A tryptophan on one of the strands of a bacterial MmcQ/YjbR family DNA-binding protein marks the site studied here, among nonpolar side chains and charged loops. Its partner is a 92-residue helical minibinder. All structures and binding effects described here are predicted, not measured.

Target: HPFGEGWDVYRVKDKVFCLLSHPETNPQRVPMVIVKALPEEGARLRERYAEITPGYHMNKVHWNSIVSGPGITPELLKDLITDSYLAV

Starting binder: SPYDEAARESDRRELEKLERGELTDYEDLIFLVVEYLDQLDELRRRHGDPEIARRFLRALERAAEHVIRTAPGERAREFARHALERIRRAAQ

The predicted pose of the binder on its target:
């Protein structure tokens, strides 16, 4: 992919805490942010926000995908990314 | 627990796919690193049999080497090299 390889990967302490999709290099992919949360918090988020679903391509309960939509404010997104960084 | 049993079954299916030689690209490698390498202690805990983690590490090593050889860009190769270092250290 000439402009990227479909994903931006962000790490803390060698471990991934956040993934961003790149629609330019994978146009079939809905733009999304994938972050980690405790299983109970992830479940609560998915119940409250239609934009939050189980992590793309993942079988584990700790990861959630976030797409844009009316429920996802920039402040909420920042908080969820920060929480993921701190959880790793 | 039923949660652990579902995870073990999923791990076994993934390991079989990897050992059959299914090729992995950059995206596949990212998610394998997230689910297995970044969670290696948990993988070891839920299986009991230490050979499961060793088989995973060998499969991840092959996957990372494949991405280094075939990736279209330096981002993917850098990710795969970083993963490969960690895989080899964990296998010692």
């Amino acid at each position: 992919h000439p402009f990227g390889e479909g994903w931006d990967v962000y790490r803390v302490k060698d471990k991934v805490f956040c993934l961003l999709s790149h629609p330019e290099t994978n146009p079939q992919r809905v733009p999304m942010v994938i972050v980690k949360a405790l299983p109970e918090e992830g479940a609560r988020l998915r119940e409250r926000y239609a934009e939050i679903t189980p992590g793309y391509h993942m079988n584990k309960v700790h990861w959630n995908s976030i797409v844009s939509g009316p429920g996802i404010t920039p402040e909420l997104l920042k908080d969820l990314i920060t929480d993921s960084y701190l959880a790793v | 627990s039923p949660y652990d049993e579902a995870a073990r079954e999923s791990d076994r299916r993934e390991l079989e796919k990897l050992e059959r030689g299914e090729l992995t690209d950059y995206e596949d490698l990212i998610f394998l690193v997230v689910e297995y390498l970044d969670q290696l202690d948990e993988l070891r805990r839920r299986h009991g049999d230490p050979e499961i983690a060793r088989r995973f590490l060998r499969a991840l090593e092959r996957a990372a080497e494949h991405v280094i050889r075939t990736a279209p860009g330096e981002r993917a190769r850098e990710f795969a090299r970083h993963a490969l270092e960690r895989i080899r250290r964990a296998a010692q």

Each round makes replacements in the working design, the best binder so far, and is compared with it.

Round 1 is Y3N+S10N+V34F+R75L. Binder Tyr3 and Ser10 have no steady target contacts, Val34 rests against the target's Val16, Met58 and Trp63, and Arg75 forms salt bridges with its Glu5 and Asp8. Tighter or looser binding?

Prediction: Much looser, with no reliable bound arrangement. Crowding at position 34 and lost charge at 75 are plausible causes, but this round cannot separate them.

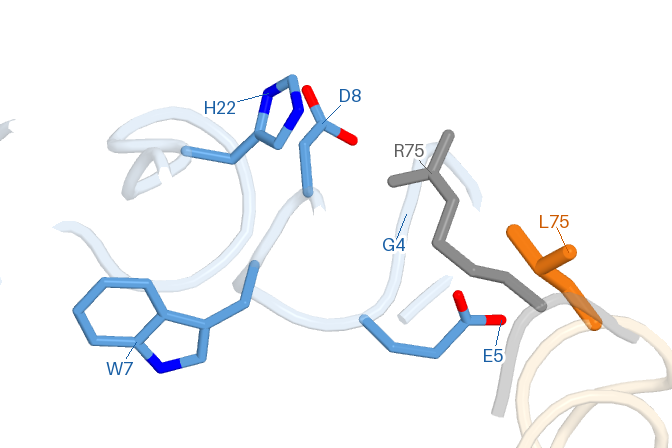
R75L is overlaid on the working design's pose near target Glu5 and Asp8, with the old side chain gray, the new one orange and target residues blue. Here and below, any dashes link polar atoms that lie close in one sampled model; some don't hold up in repeat predictions, and the text doesn't count them.

Round 2 is E35S. Binder Glu35 hydrogen-bonds to the backbone of target Asn59 and pairs with the charge of Lys60. Does binding go down?

Prediction: Yes, it goes down. Serine only grazes target Met58 and Asn59, and is probably too short to hold this loop.

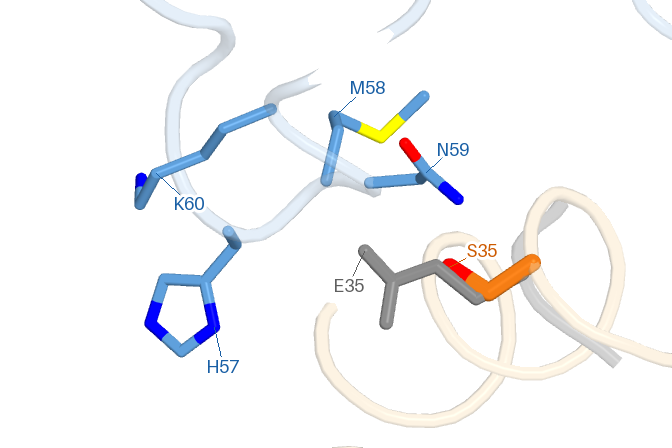
E35S is shown with target Met58, Asn59 and Lys60.

Round 3 is R86P. Binder Arg86, in helix 4, lies against target Asp14 and hydrogen-bonds to its backbone. Would the replacement likely compromise the binder's hold?

Prediction: Yes, severely. Proline makes no lasting target contact, although binder Glu35 now packs against target Asn59. Proline cannot donate the lost hydrogen bond and may also distort the helix.

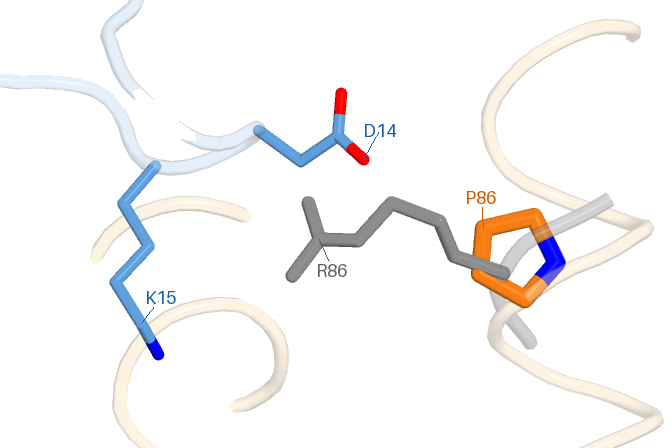
R86P is shown with target Asp14 and Lys15.

Round 4 is Y3F+S10V+V33S+E35A. Of the four original binder residues, only Glu35 engages the target steadily, at Asn59 and Lys60. How does the variant bind compared with the working design?

Prediction: Far more weakly, and no dependable complex emerges. Shortening Glu35 echoes round 2, but the other replacements may contribute, perhaps by disturbing the binder's fold.

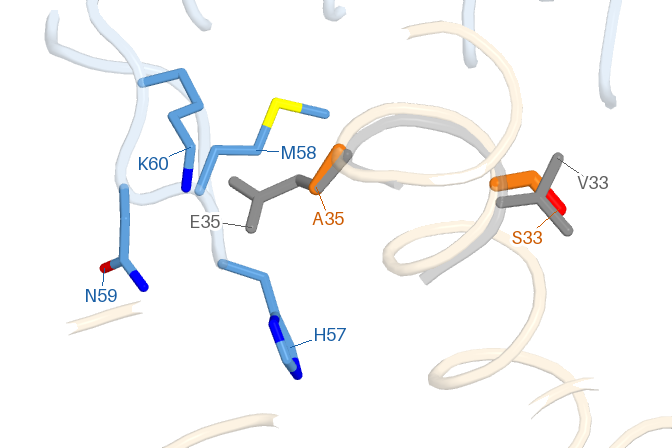
E35A and V33S are overlaid on the working design's pose near target Asn59 and Lys60.

Round 5 is D28R+F31V+D38K+F79Y. Binder Asp28 brushes target His57, and Phe31 nestles among target Trp7, Leu19, Tyr56, His57 and Met58. Binder Asp38 hydrogen-bonds with target Lys15 and the Val16 backbone, while Phe79 leans on target Val9 and Arg11. Stronger or weaker?

Prediction: Much weaker, with no clear placement on the target. Valine may underfill the space Phe31 occupies, and the new lysine may repel target Lys15, though neither effect is isolated.

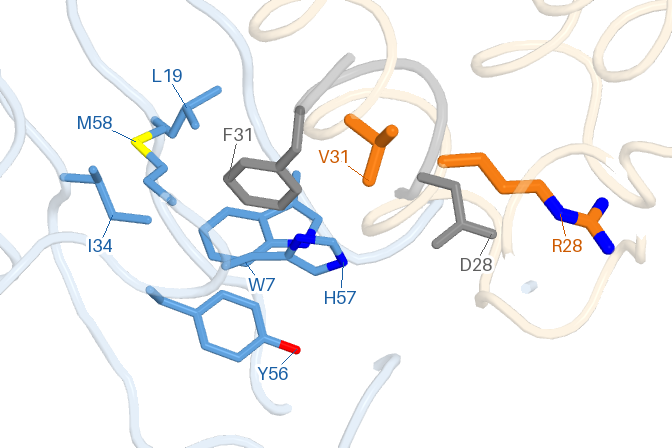
F31V and D28R are overlaid on the working design's pose near target Trp7, Leu19, Tyr56 and His57.

Round 6 is E27R. Binder Glu27 packs against and hydrogen-bonds to target Trp7 and Tyr56, and forms a salt bridge with target Arg29. Does binding drop?

Prediction: Yes, sharply, leaving no trustworthy pose. Arginine cannot accept a hydrogen bond from the tryptophan ring as glutamate can, and it probably repels target Arg29.

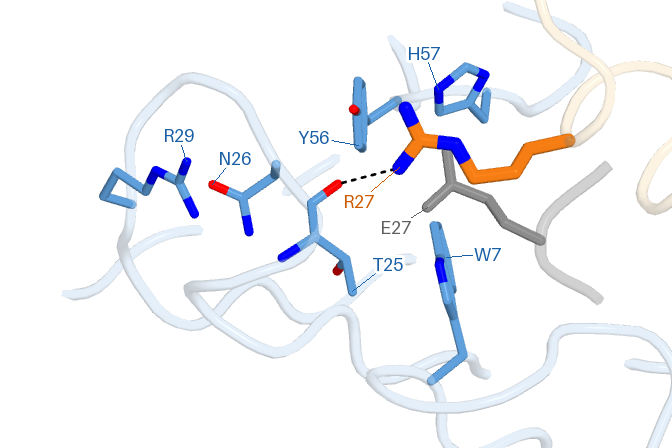
E27R is shown with target Trp7, Arg29 and Tyr56.

Round 7 is E27Q, which gives the same partner of target Trp7, Tyr56 and Arg29 a neutral amide. Is the hold likely to suffer?

Prediction: Yes, it weakens, though less than with arginine. Glutamine keeps Trp7 but loses the other two, and binder Phe31 also parts from target Tyr56. The order of glutamate, glutamine, then arginine suggests that negative charge suits this spot.

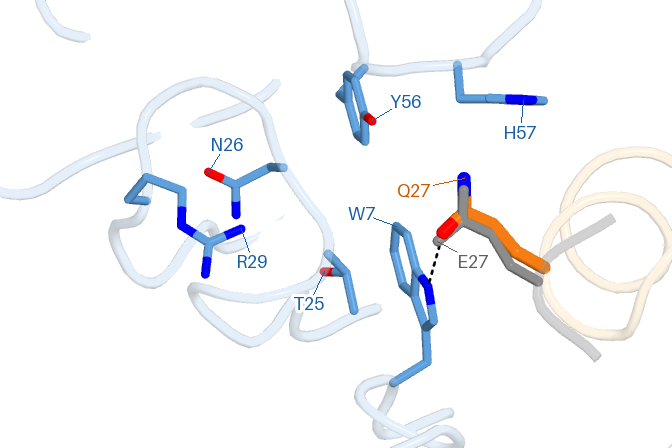
E27Q is shown with target Trp7, Arg29 and Tyr56.

Round 8 is Y3D. Binder Tyr3, in helix 1, has no steady contact with the target. How does this variant's binding compare?

Prediction: It binds more tightly, and Y3D joins the working design. Asp3 makes no steady contact either, while distant binder Ala76 gains a backbone hydrogen bond to target Glu5. The contacts do not readily explain the gain, but aspartate may stabilize the start of the helix.

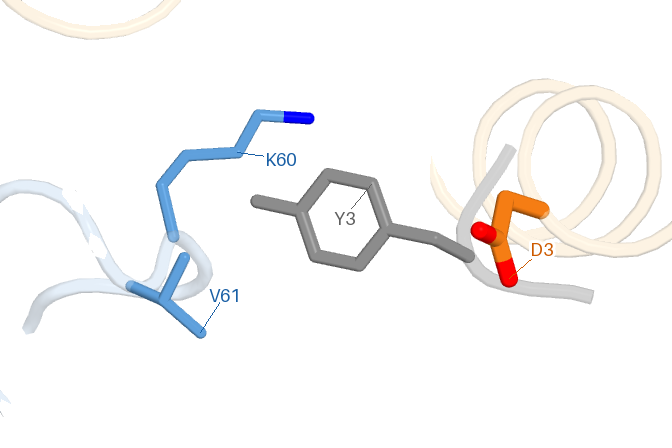
Y3D is shown with target Lys60 and Val61.

Round 9 is E27Q+F31L+E35N+R75H. Binder Glu27 and Phe31 sit against target Trp7 and its neighbors. Binder Glu35 now only skims target Asn59, and Arg75 pairs with target Asp8 and hydrogen-bonds to His22. Tighter or looser?

Prediction: Far looser, and the binder shifts. Gln27 moves to target Glu5, Gly6 and Thr25, while Leu31 loses target Ile34 and Met58. Asn35 reaches target Met58 and Asn59, and His75 merely rests on target Glu5, which loses contacts with binder Tyr26, Gly73 and Ala76. Several anchors probably loosen together.

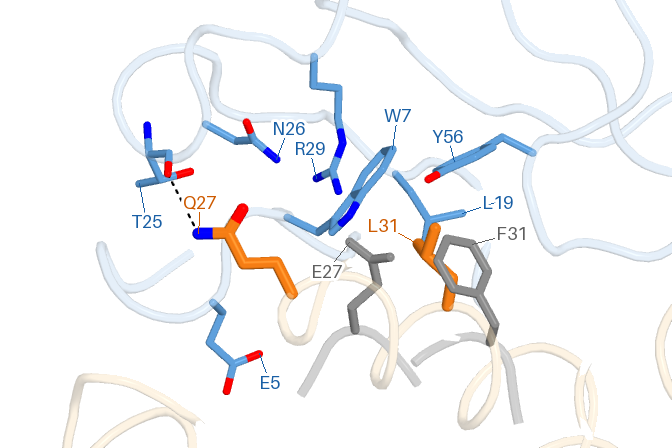
F31L and E27Q are shown with target Trp7, Leu19, Thr25 and Tyr56.

Round 10 is E35Q+G48P+R75K+I87A. Binder Glu35 skims target Asn59, Arg75 engages target Asp8 and His22, and Gly48 and Ile87 lack steady target contacts. Does binding go down?

Prediction: No, it goes up, and all four replacements enter the working design. Gln35 lies along target Met58, Lys60 and Val61, hydrogen-bonding to the Asn59 and Lys60 backbone. Lys75 keeps the Asp8 salt bridge, packs against target Glu5 and hydrogen-bonds to the Glu5 and Trp7 backbone. Pro48 and Ala87 make no steady contact.

Elsewhere, binder Ser10 and Asp11 engage target Lys60 and binder Pro72 meets target Glu5, while binder Glu27 lets go of target Tyr56. A fuller grip on both ends of the site may explain the gain, but no single replacement can be credited.

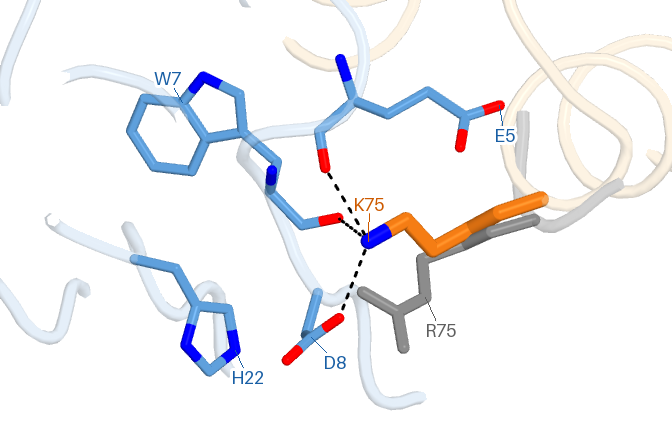
R75K is shown with target Glu5, Trp7, Asp8 and His22.

Round 11 is S10Y. Binder Ser10 now hydrogen-bonds to target Lys60. Would tyrosine compromise the hold?

Prediction: Yes, greatly. Tyr10 finds no stable partner, and binder Asp11 and Gln35 also lose target Lys60. Binder Glu27 regains target Tyr56 and Phe31 regains target Ile34, without making up the loss. The bulky ring likely disrupts the polar cluster around the lysine.

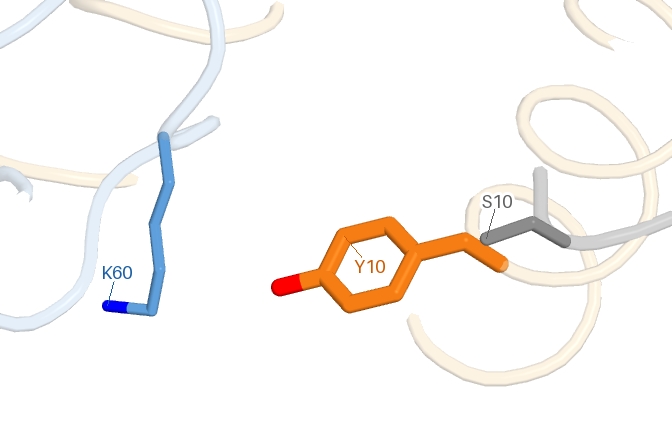
S10Y is shown with target Lys60.

Round 12 is Y26P+D38G+K75R+R89K. Binder Tyr26 touches target Glu5 and hydrogen-bonds to the Trp7 backbone, and Asp38 holds target Lys15 and Val16. Binder Lys75 engages target Glu5, Trp7 and Asp8, while Arg89 pairs with target Asp14. How does the variant compare?

Prediction: It binds far more weakly, without a credible pose. Earlier designs dock with Arg75, so proline and glycine in helix 2, which remove contacts and may destabilize it, are likelier suspects.

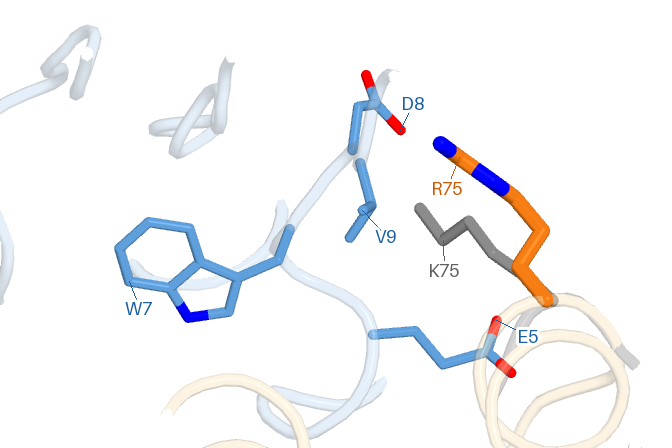
K75R is overlaid on the working design's pose near target Glu5, Trp7 and Asp8.

Round 13 is Y26E+E27L+E74D+K75Q. Binder Tyr26, Glu27 and Lys75 all hydrogen-bond to target Trp7, Lys75 also pairs with target Asp8, and Glu74 grazes target Glu5. Firmer or weaker binding?

Prediction: Much weaker, and the binder's position is uncertain. Leucine cannot form a side-chain hydrogen bond, glutamine cannot form a salt bridge, and Glu26 may repel target Glu5. Any of these could contribute.

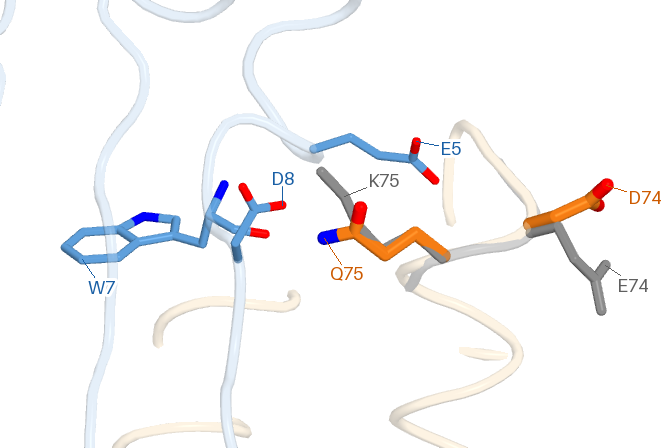
K75Q and E74D are overlaid on the working design's pose near target Glu5, Trp7 and Asp8.

Round 14 is Q35W+D38Q+E74R+R89K. Binder Gln35 grips the target loop from Met58 to Val61, and Asp38 holds target Lys15 and Val16. Binder Glu74 brushes target Glu5, and Arg89 pairs with target Asp14. Does binding fall?

Prediction: Yes, steeply, with no convincing complex. Tryptophan may be too bulky to reproduce glutamine's hydrogen bonds to the loop, although the other replacements could share the blame.

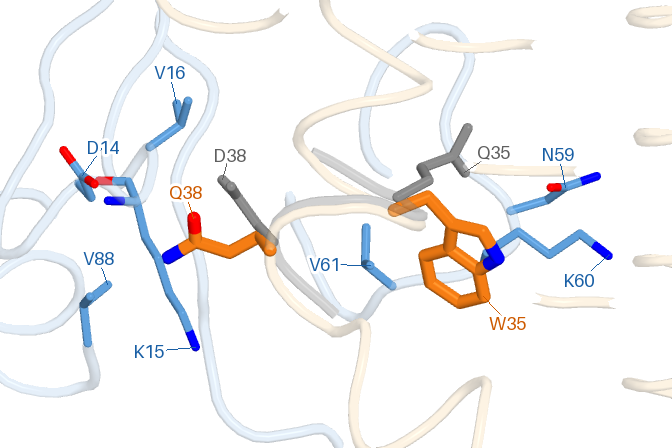
Q35W and D38Q are overlaid on the working design's pose near target Lys15, Val16, Asn59 and Lys60.

Round 15 is V34F alone. Binder Val34 sits against target Val16, Met58 and Trp63. Would a larger nonpolar side chain compromise the hold?

Prediction: Yes, badly, and no reliable pose remains. The space probably fits valine but not an aromatic ring, which could also account for round 1.

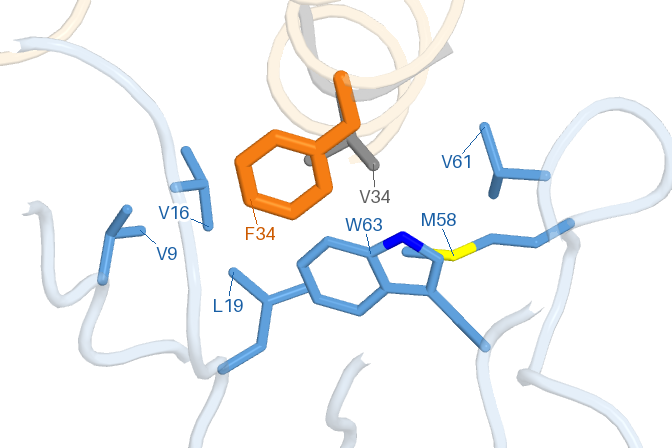
V34F is overlaid on the working design's pose near target Val16, Met58 and Trp63.

Round 16 is D11E+E14L+Q39L+E74R. Binder Asp11 forms a salt bridge with target Lys60, which Glu14 just touches. Binder Gln39 rests on target Val61, and Glu74 grazes target Glu5. How does this variant fare?

Prediction: It binds far more weakly and has no dependable placement. Altering the acidic residues around target Lys60 may matter, but these few contacts do not settle the cause.

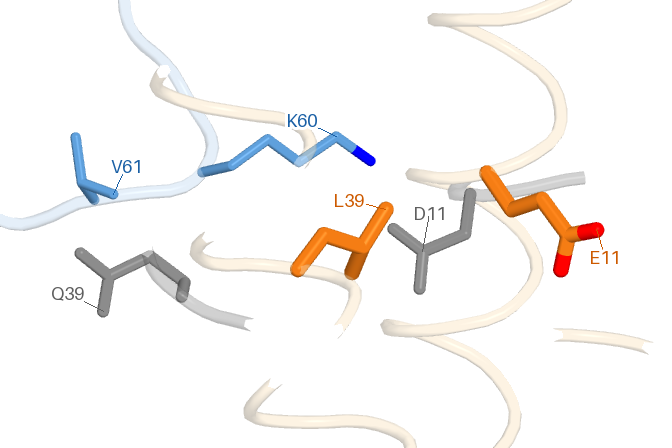
Q39L and D11E are overlaid on the working design's pose near target Lys60 and Val61.

The best design overall comes from round 10 and carries Y3D+E35Q+G48P+R75K+I87A. It is predicted to bind better than the starting binder, with a confidently modelled interface.

Final binder: SPDDEAARESDRRELEKLERGELTDYEDLIFLVVQYLDQLDELRRRHPDPEIARRFLRALERAAEHVIRTAPGEKAREFARHALERARRAAQ

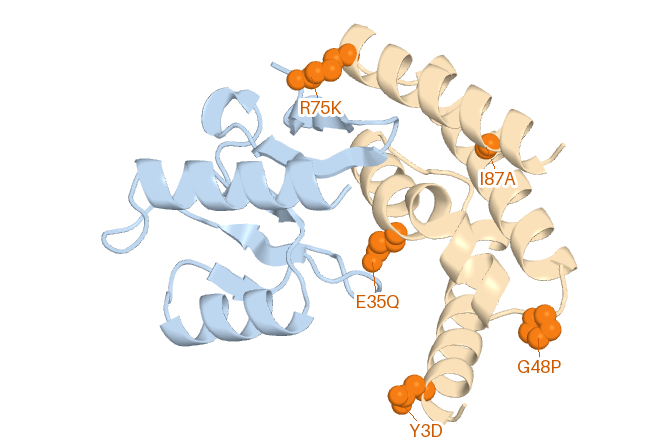
The final complex is shown with the target pale blue, the binder pale orange and the side chains that differ from the start as orange spheres.

The predictions favor a closely fitted nonpolar core on binder helix 2. Ile30 and Phe31 cover target Trp7 and Leu19, and a small Val34 fits against target Val16, Met58 and Trp63. Beside this core, binder position 27 favors glutamate, which hydrogen-bonds to target Trp7.

Polar contacts surround the core. The target's Lys60 loop suits a long polar side chain at binder position 35, glutamine in the best design, with small Ser10 and acidic Asp11 nearby. That design also sets Lys75 and Tyr26 against the target stretch from Glu5 to Asp8, and Asp38 against target Lys15 and Val16, though none of these three is tested alone. On helix 4, His82, Arg86 and Arg89 meet target Asp14. Away from the interface, aspartate is favored over tyrosine at binder position 3.

The predictions argue against aromatic bulk at binder positions 10 and 34, neutral or positive side chains at 27, a short side chain at 35, and proline at 86.